# Antibody Fv designs against a Deinococcus N-acetyltransferase domain-containing protein

Target sequence: MLRRHWLTVMAGVGPDFLRLGIEEDGRLIGYTDLADLTRTSGEFGIALGDPAAWGQGRGTRAGRLMLAHAFGPLGLLEVRAEVHAPNARSHALMRRLGFVRAGEGEPDLYRGERVPVWRYHLTRDAFTF

Starting heavy (HC) and light (LC) variable domains, each numbered sequentially: VH: QVQLLESGAVLARPGTSVKISCKASGFTFNSFNAHWVKQRPGQGLEWIGGNYPQSGEIMYDPKFQGRVTITADTSTSTVFMELSSLRSEDTAVYYCARAHLLTFGYWGQGTLVTVSS VL: DIQMTQSPSSLSASVGDRVTITCKASQDIEDLLSWYQQKPEKAPKSLIYYTIFLSDGVPSRFSGSGSGTDYTLTISSLQPEDFATYYCLQLLSNVLTFGGGTKVEIK

Folding the sequences together gives this model.
């Protein structure tokens, strides 16, 4: 009764894509996804729609759930992520989830500006506490 | 698959030290996140300490701090635990365990340490 | 330190029974809880990680649930091979703590 799953299955599941809604007390507060799925790899993404939800552990809990699903039931060996260079909260989240920086990606739009993108990498063997 | 093989049983006198090894085998070499767990006869599991290679930290339960030292030799995929100033309550099985998927997914077979007599 | 209170400390049950074991943490542990099964003179075996996910080879009669401070391991229909001692472990702090264990015995 007091139990809440942070994630629910949402529409938009495809053969190489999985998106889960992040719910808190029945309210949708964001999404997490795995894109470009293969048998062994995928790209992690997360977005919280409410700025007040940032920095309160919600992203970390949702990310851990998706990564546990990715490395366990889905059997992925590695997960990657990209973060816009100015997005300090997302960089902090990547570190808390155990991702390591792996280089730069193609520049992309962030709040209307084209900015550098940092690549992150996490292996199944490194996914731990 | 990763396997953890611990060193053999030890009979020790009070006041001495013991050093136990835990050797990993397999192709997982990019990190070795190993922890040690104590179990006295007929008792529950008790975490002693562990190596957190991502942070570079070795953490200990305060109850063991000062008497336990965990070290690693990454070239041989071996982790060690040394327990000093042995007492009769240190008689126990000592397990090494590897953290994986937010759990201890791999366990050694256990090393019995018997102190006294 | 985060304290883990596991209950009951022992229970007797028959084959086919539904068995429920609980762990209560002294603070919110953010779903960072794992469950282990241990048979006599054997190393523990991981059953469940991150509260709900079954470890490899674990039968579907095992399930985990909970959040915050309250966590539960359930065996939906107890089998003869399930008579063992069960432990929870919190993983939020870098100083890890096991629950005291629950011995499941044949009635």
């Amino acid at each position: 009764m007091l139990r809440r799953h942070w994630l629910t299955v949402m529409a938009g599941v495809g053969p190489d894509f999985l998106r889960l809604g992040i719910e808190e007390d029945g309210r949708l507060i964001g999404y997490t996804d795995l894109a470009d799925l293969t048998r062994t790899s995928g790209e992690f993404g997360i977005a919280l729609g409410d700025p007040a939800a940032w920095g309160q552990g919600r992203g970390t809990r949702a990310g851990r759930l998706m990564l546990a699903h990715a490395f366990g039931p889905l059997g992925l060996l590695e997960v990657r992520a990209e973060v816009h260079a100015p997005n300090a909260r997302s960089h902090a989240l990547m570190r808390r989830l155990g991702f390591v920086r792996a280089g730069e990606g193609e520049p992309d739009l962030y709040r209307g500006e084209r900015v550098p993108v940092w690549r992150y990498h996490l292996t199944r063997d490194a996914f731990t506490f | 698959q990763v396997q953890l093989l611990e060193s053999g049983a030890v009979l020790a006198r009070p006041g001495t030290s013991v050093k136990i090894s835990c050797k990993a085998s397999g192709f997982t070499f990019n990190s070795f996140n190993a922890h040690w767990v104590k179990q006295r006869p007929g008792q529950g599991l008790e975490w002693i300490g562990g190596n957190y290679p991502q942070s570079g930290e070795i953490m200990y339960d305060p109850k063991f701090q000062g008497r336990v030292t965990i070290t690693a030799d990454t070239s041989t995929s071996t982790v060690f635990m040394e327990l000093s100033s042995l007492r009769s309550e240190d008689t126990a099985v000592y397990y090494c365990a590897r953290a994986h998927l937010l759990t201890f997914g791999y366990w050694g077979q256990g090393t019995l340490v018997t102190v006294s007599s | 330190d985060i304290q883990m209170t596991q209950s009951p400390s022992s229970l007797s049950a028959s084959v086919g029974d539904r068995v429920t074991i609980t762990c209560k943490a002294s603070q919110d542990i953010e779903d960072l809880l794992s469950w282990y099964q241990q048979k006599p003179e054997k190393a523990p075996k991981s059953l469940i990680y991150y509260t709900i996910f079954l470890s490899d080879g674990v039968p579907s009669r095992f399930s985990g649930s909970g959040s915050g401070t309250d966590y539960t391991l359930t065996i939906s229909s107890l089998q003869p091979e399930d008579f063992a001692t069960y432990y929870c472990l919190q993983l939020l702090s870098n100083v890890l703590t096991f629950g005291g264990g629950t011995k499941v015995e044949i009635k």

All structures and binding outcomes were computational predictions, and none was measured.

## CDR contacts with the target's tail and helices

The first design combined HC P53R and LC L91A. HC P53 had no stable contact, and LC L91 lay against target F129, the last residue of the tail. According to the model, the pair likely enhanced binding, and it became the parent sequence. LC A91 still reached F129, and LC D31 gained a salt bridge to target R61. HC R53 sat near the like charge of target R64, so its own contacts did not explain the gain.

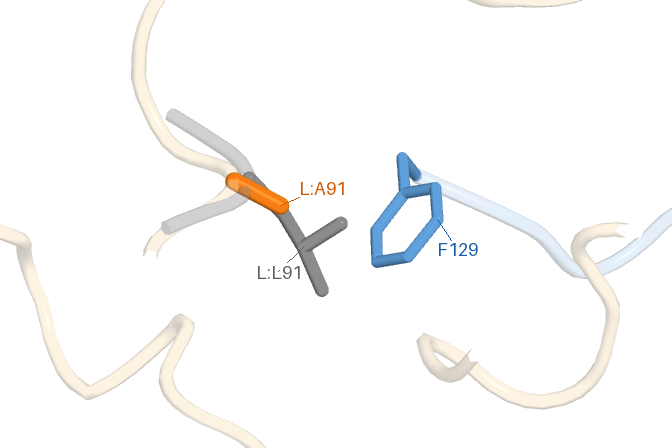
LC L91A beside target F129, with the old side chain in gray, the new one in orange and target residues in blue. In every panel, a dashed line is a polar contact in that particular model; the text goes by what most predictions agree on, which may be fewer bonds.

HC H100E and LC Y50V followed. HC H100 had touched target R124 and D125, hydrogen-bonding to the R124 backbone. LC Y50 had covered target R64, L65 and A68 and bonded to the R61 backbone. Predicted binding improved, and both mutations were carried forward. HC E100 formed a salt bridge with R124 and a backbone hydrogen bond to target T128, while LC V50 kept only A68. HC R53 left R64 to engage T128 and the F129 backbone, HC H35 met F129, and HC N33 lost its bond to T128. Better charge pairing and a reseated tail may have outweighed the lost contacts.

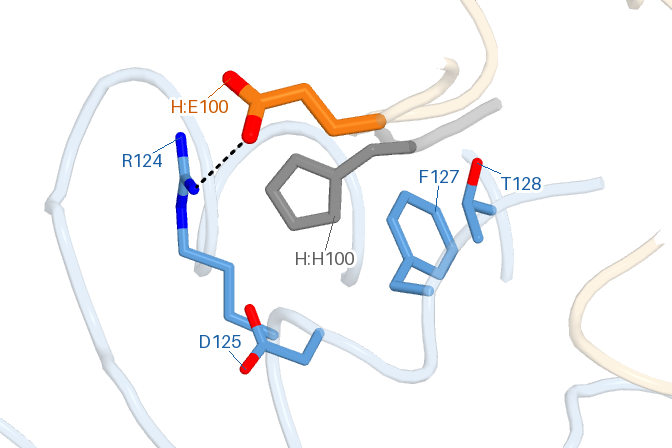
HC H100E with target R124, D125, F127 and T128.

The next design reverted one mutation, HC E100H, and added HC L101Q, LC Y49R and LC L96V. HC E100 had paired with target R124, and HC L101 had rested on target F71 and R124, bonding backbone to backbone with F127. LC Y49 had grazed target A68, G72 and P73, and LC L96 had touched F129. The variant was dropped, with far weaker predicted binding. No reliable complex emerged, but losing a salt bridge and nonpolar packing together was a plausible cause.

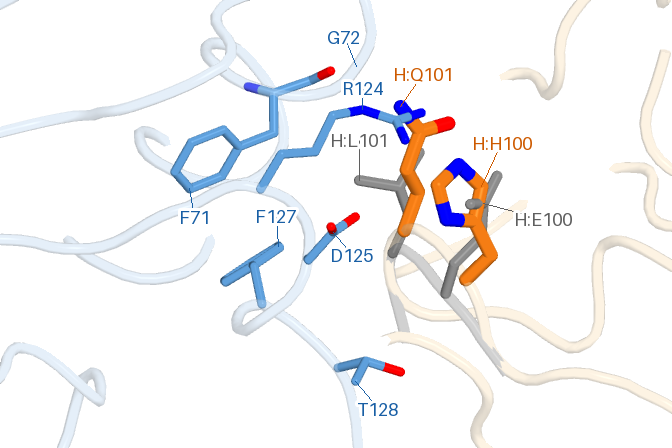
HC L101Q and E100H overlaid on the parent pose, near target F71, R124 and F127.

HC N33I, H35I and L101Y were combined with LC Y49I. HC N33 had skimmed target T128 and F129, HC H35 had lain against F129, and HC L101 and LC Y49 had flanked the target's F71–P73 stretch. The model indicated that binding was likely much diminished. It could not place the antibody with confidence, so crowding by the larger HC Y101 remained only one possibility.

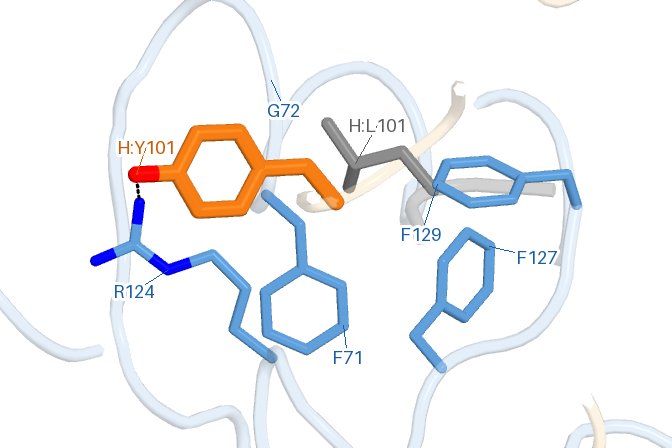
HC L101Y near target F71, R124 and F127.

Another design carried HC R53S, L102M and F104Y with LC D31Y. HC R53 had contacted target A126, T128 and F129, HC L102 had spanned target R64 and F127–F129, HC F104 had touched F129, and LC D31 had paired with target R61. Predicted binding was essentially unchanged, and the parent sequence stood. HC S53 only brushed the tail, but HC M102 and Y104 preserved packing there, and LC Y31 lay on target R61 and L65. This new packing may have offset the lost polar bonds.

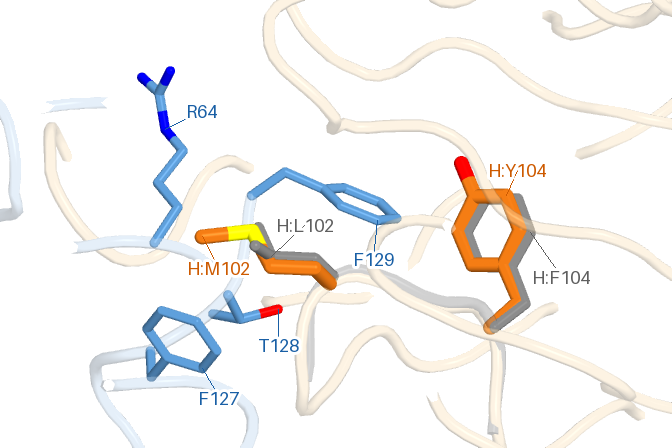
HC L102M and F104Y with target R64, F127, T128 and F129.

## The light-chain edge and neighboring heavy-chain loops

LC D28S and F53V altered a marginal contact with target R61 and a ring that covered target L65, A68, H69 and P73, respectively. This variant was predicted to bind worse and was set aside. LC S28 had no lasting contact, and LC V53 reached only P73, although LC V50 and I52 picked up L65. Valine was probably too small to cover the helix surface, though the lost acid may also have mattered.

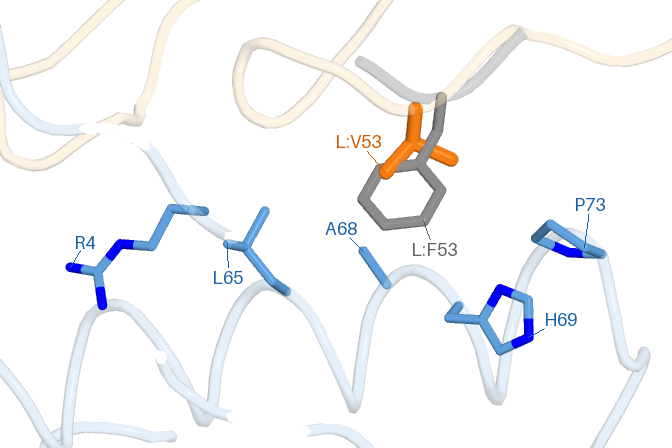
LC F53V with target L65, A68, H69 and P73.

HC R53K and L102I were paired with LC Y49R and F53W. The two HC residues had held the target's tail, and both LC rings had bordered target A68 and P73. By the model's estimate, binding likely fell sharply. No dependable pose was found. Three substitutions were conservative, which cast suspicion on LC R49 near the positively charged target helix, but altered side-chain shapes could also have been responsible.

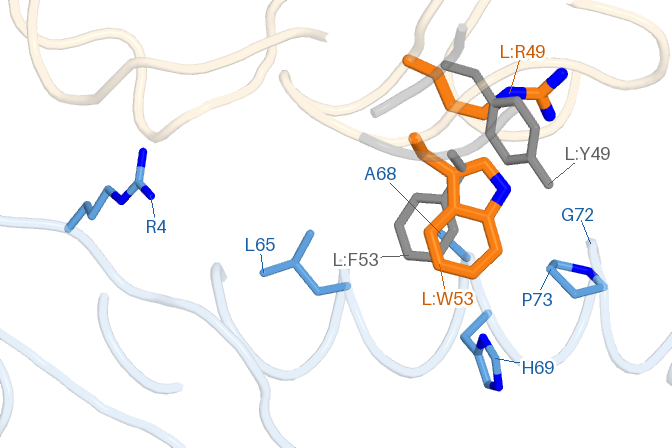
LC F53W and Y49R near target L65, A68, H69 and P73.

The following design contained HC R53D and L101I with LC D28N and D31Y. HC R53 had gripped the tail, HC L101 had rested on target F71 and R124, and the LC aspartates had faced target R61, with D31 forming the salt bridge. Modelled binding was severely impaired. HC I101 retained leucine's contacts, but HC D53 and LC N28 made no persistent ones, and LC Y31 shifted to target M1. HC E100 lost its bond to target T128, HC L102 traded packing there for a backbone bond, and LC V50 left target A68. Both the tail and the helix appeared to have loosened.

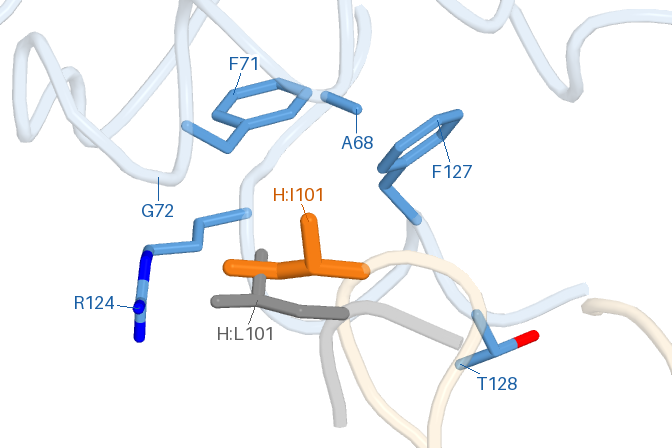
HC L101I with target F71, R124 and F127.

## CDR-H3 and the pocket around target F129

HC R53N, E100A, L102M and F104K changed four residues that had together held target R124 and A126–F129. The variant was rejected, with much poorer predicted binding. Its binding mode was unresolved. Removing the partner of R124 while putting a charge beside the F129 ring was a likely cause, since HC M102 had been tolerated earlier.

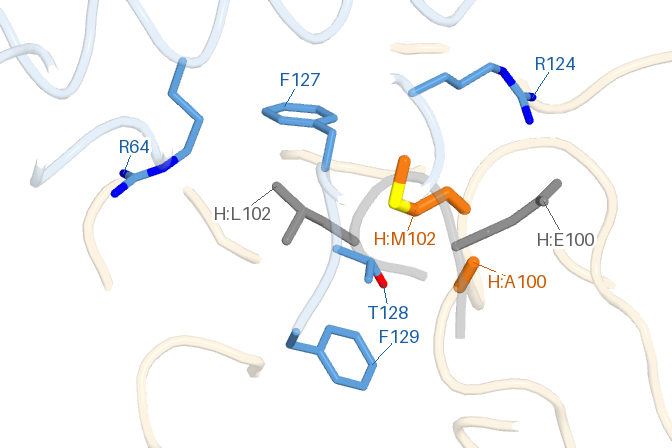
HC L102M and E100A overlaid on the parent pose, near target R124 and F127–F129.

HC H35L, L101A and L102N came with LC L32S. HC H35 had touched target F129, the HC leucines had covered target F71, R124 and the tail, and LC L32 had leaned on target R64. The calculations suggested greatly diminished binding. No credible pose remained, perhaps because three leucines had given way to smaller or polar side chains.

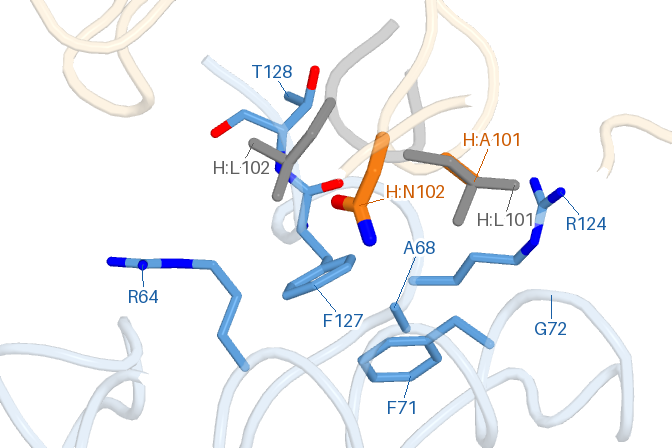
HC L102N and L101A overlaid on the parent pose, near target F71, R124, F127 and T128.

HC H35L reappeared with HC T103V, LC D31Y and LC Y49V. HC H35 and, faintly, T103 had touched target F129, LC D31 had paired with target R61, and LC Y49 had skirted target A68. Computed binding was heavily impaired, and the complex could not be placed reliably. LC Y31 had been tolerated once, so the other three mutations were likelier causes.

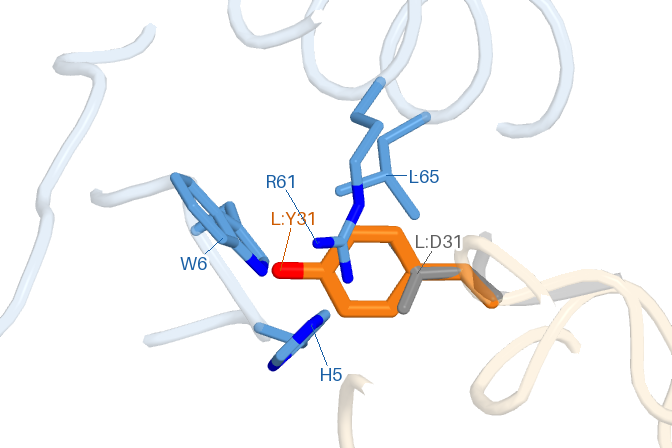
LC D31Y overlaid on the parent pose, near target R61 and L65.

HC A99I and E100Q replaced a small side chain against target F129 and the acid paired with target R124. This variant was also discarded, being predicted to bind far worse. HC I99 touched T128 and F129, and HC Q100 hydrogen-bonded to target D125 without the salt bridge. HC H35 lost F129, HC R53 lost its packing on T128, and HC L102 lost target R64. The added bulk may have displaced the tail, compounding the loss of charge pairing.

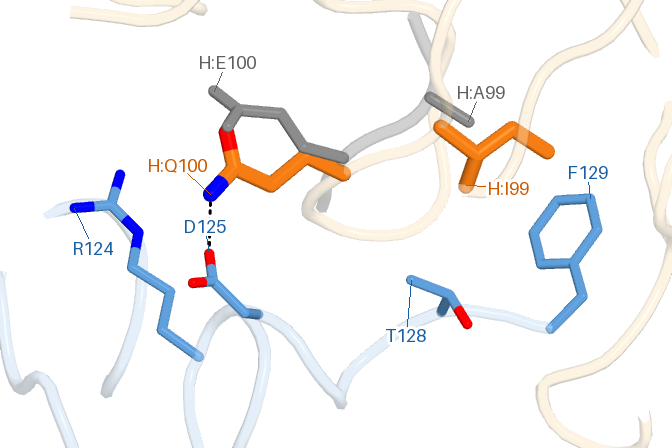
HC E100Q and A99I with target R124, D125, T128 and F129.

## CDR-H3 and CDR-L1

HC F104L and LC D31Y changed a ring against target F129 and the salt-bridge partner of target R61. According to the model, they likely had little effect on binding, and neither was adopted at this stage. HC L104 still touched F129, and LC Y31 again covered target R61 and L65. Nonpolar contact apparently sufficed at HC 104 without an aromatic ring.

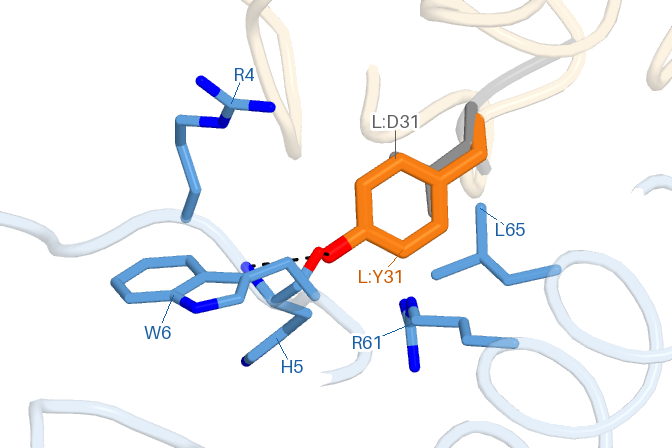
LC D31Y with target R61 and L65.

HC T103R and F104L were then combined with LC D31E and L32Q. HC T103 had grazed target F129 and HC F104 had pressed against it, while LC D31 and L32 had engaged target R61 and R64, respectively. Predicted binding improved, making this the new parent sequence. All four replacements kept the same partners, including a salt bridge from LC E31 to R61, so the contacts did not explain the gain. Longer or more polar LC side chains may have suited the two arginines.

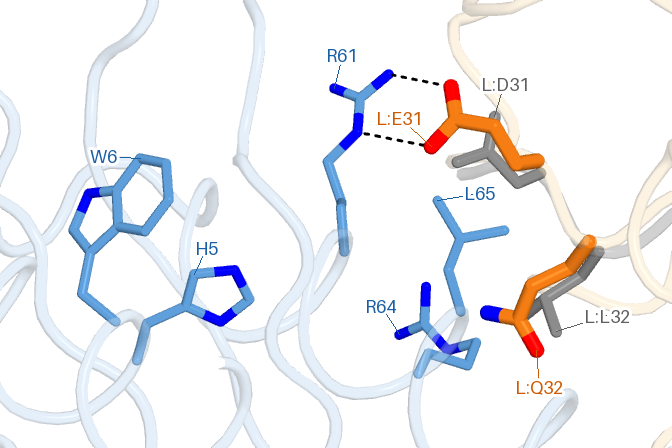
LC D31E and L32Q with target R61, R64 and L65.

HC L101E and LC E31T replaced the leucine on target F71 and R124 and the acid paired with target R61. The variant was dropped, with far weaker predicted binding and no trustworthy pose. Despite the nearby R124, glutamate may have been too polar to lie against F71, and threonine could not sustain the salt bridge.

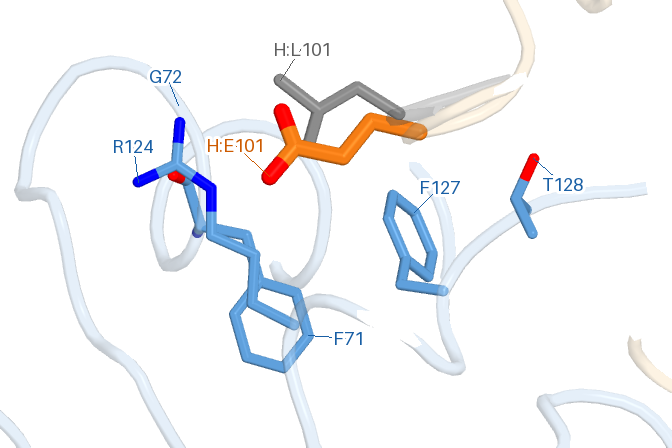
HC L101E overlaid on the parent pose, near target F71, R124 and F127.

## The overall interface

The best design carried HC P53R, H100E, T103R and F104L with LC D31E, L32Q, Y50V and L91A. It had a confidently modelled interface and was predicted to bind far better than the start.

Final sequence: VH: QVQLLESGAVLARPGTSVKISCKASGFTFNSFNAHWVKQRPGQGLEWIGGNYRQSGEIMYDPKFQGRVTITADTSTSTVFMELSSLRSEDTAVYYCARAELLRLGYWGQGTLVTVSS VL: DIQMTQSPSSLSASVGDRVTITCKASQDIEEQLSWYQQKPEKAPKSLIYVTIFLSDGVPSRFSGSGSGTDYTLTISSLQPEDFATYYCLQALSNVLTFGGGTKVEIK

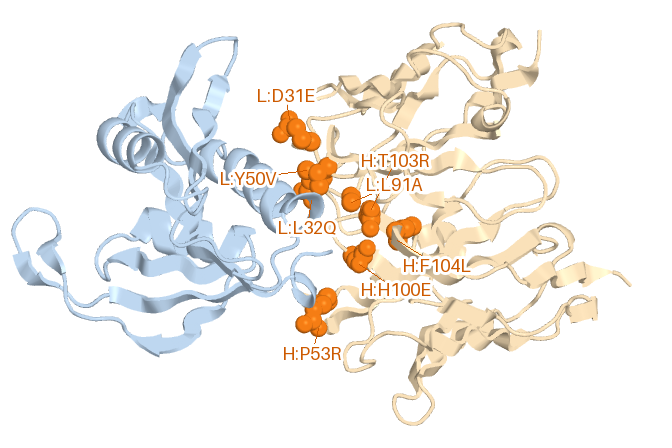
The final complex, with the target in pale blue, the antibody in pale orange and mutated side chains as orange spheres.

The predictions favored enclosing target F129 with HC H35, Y52, A99 and L104 and LC A91 and L96, with HC R53, Q54, E100 and L101 hydrogen-bonding along the tail. They favored leucine at HC 101 against target F71, and leucine or methionine at HC 102. Glutamate was preferred at HC 100, although its salt bridge to target R124 was absent from the final model. On the helix, they favored acids at LC 28, 30 and 31 facing target R61 and R64, with tyrosine tolerated at LC 31, and phenylalanine at LC 53 over target L65, A68, H69 and P73.

The predictions disfavored added bulk at HC 99, charge at HC 104, a small residue at LC 53, and replacement of HC H35, HC E100, HC L101 or LC Y49. Because no mutation was tested alone, these preferences remained inferences from combinations.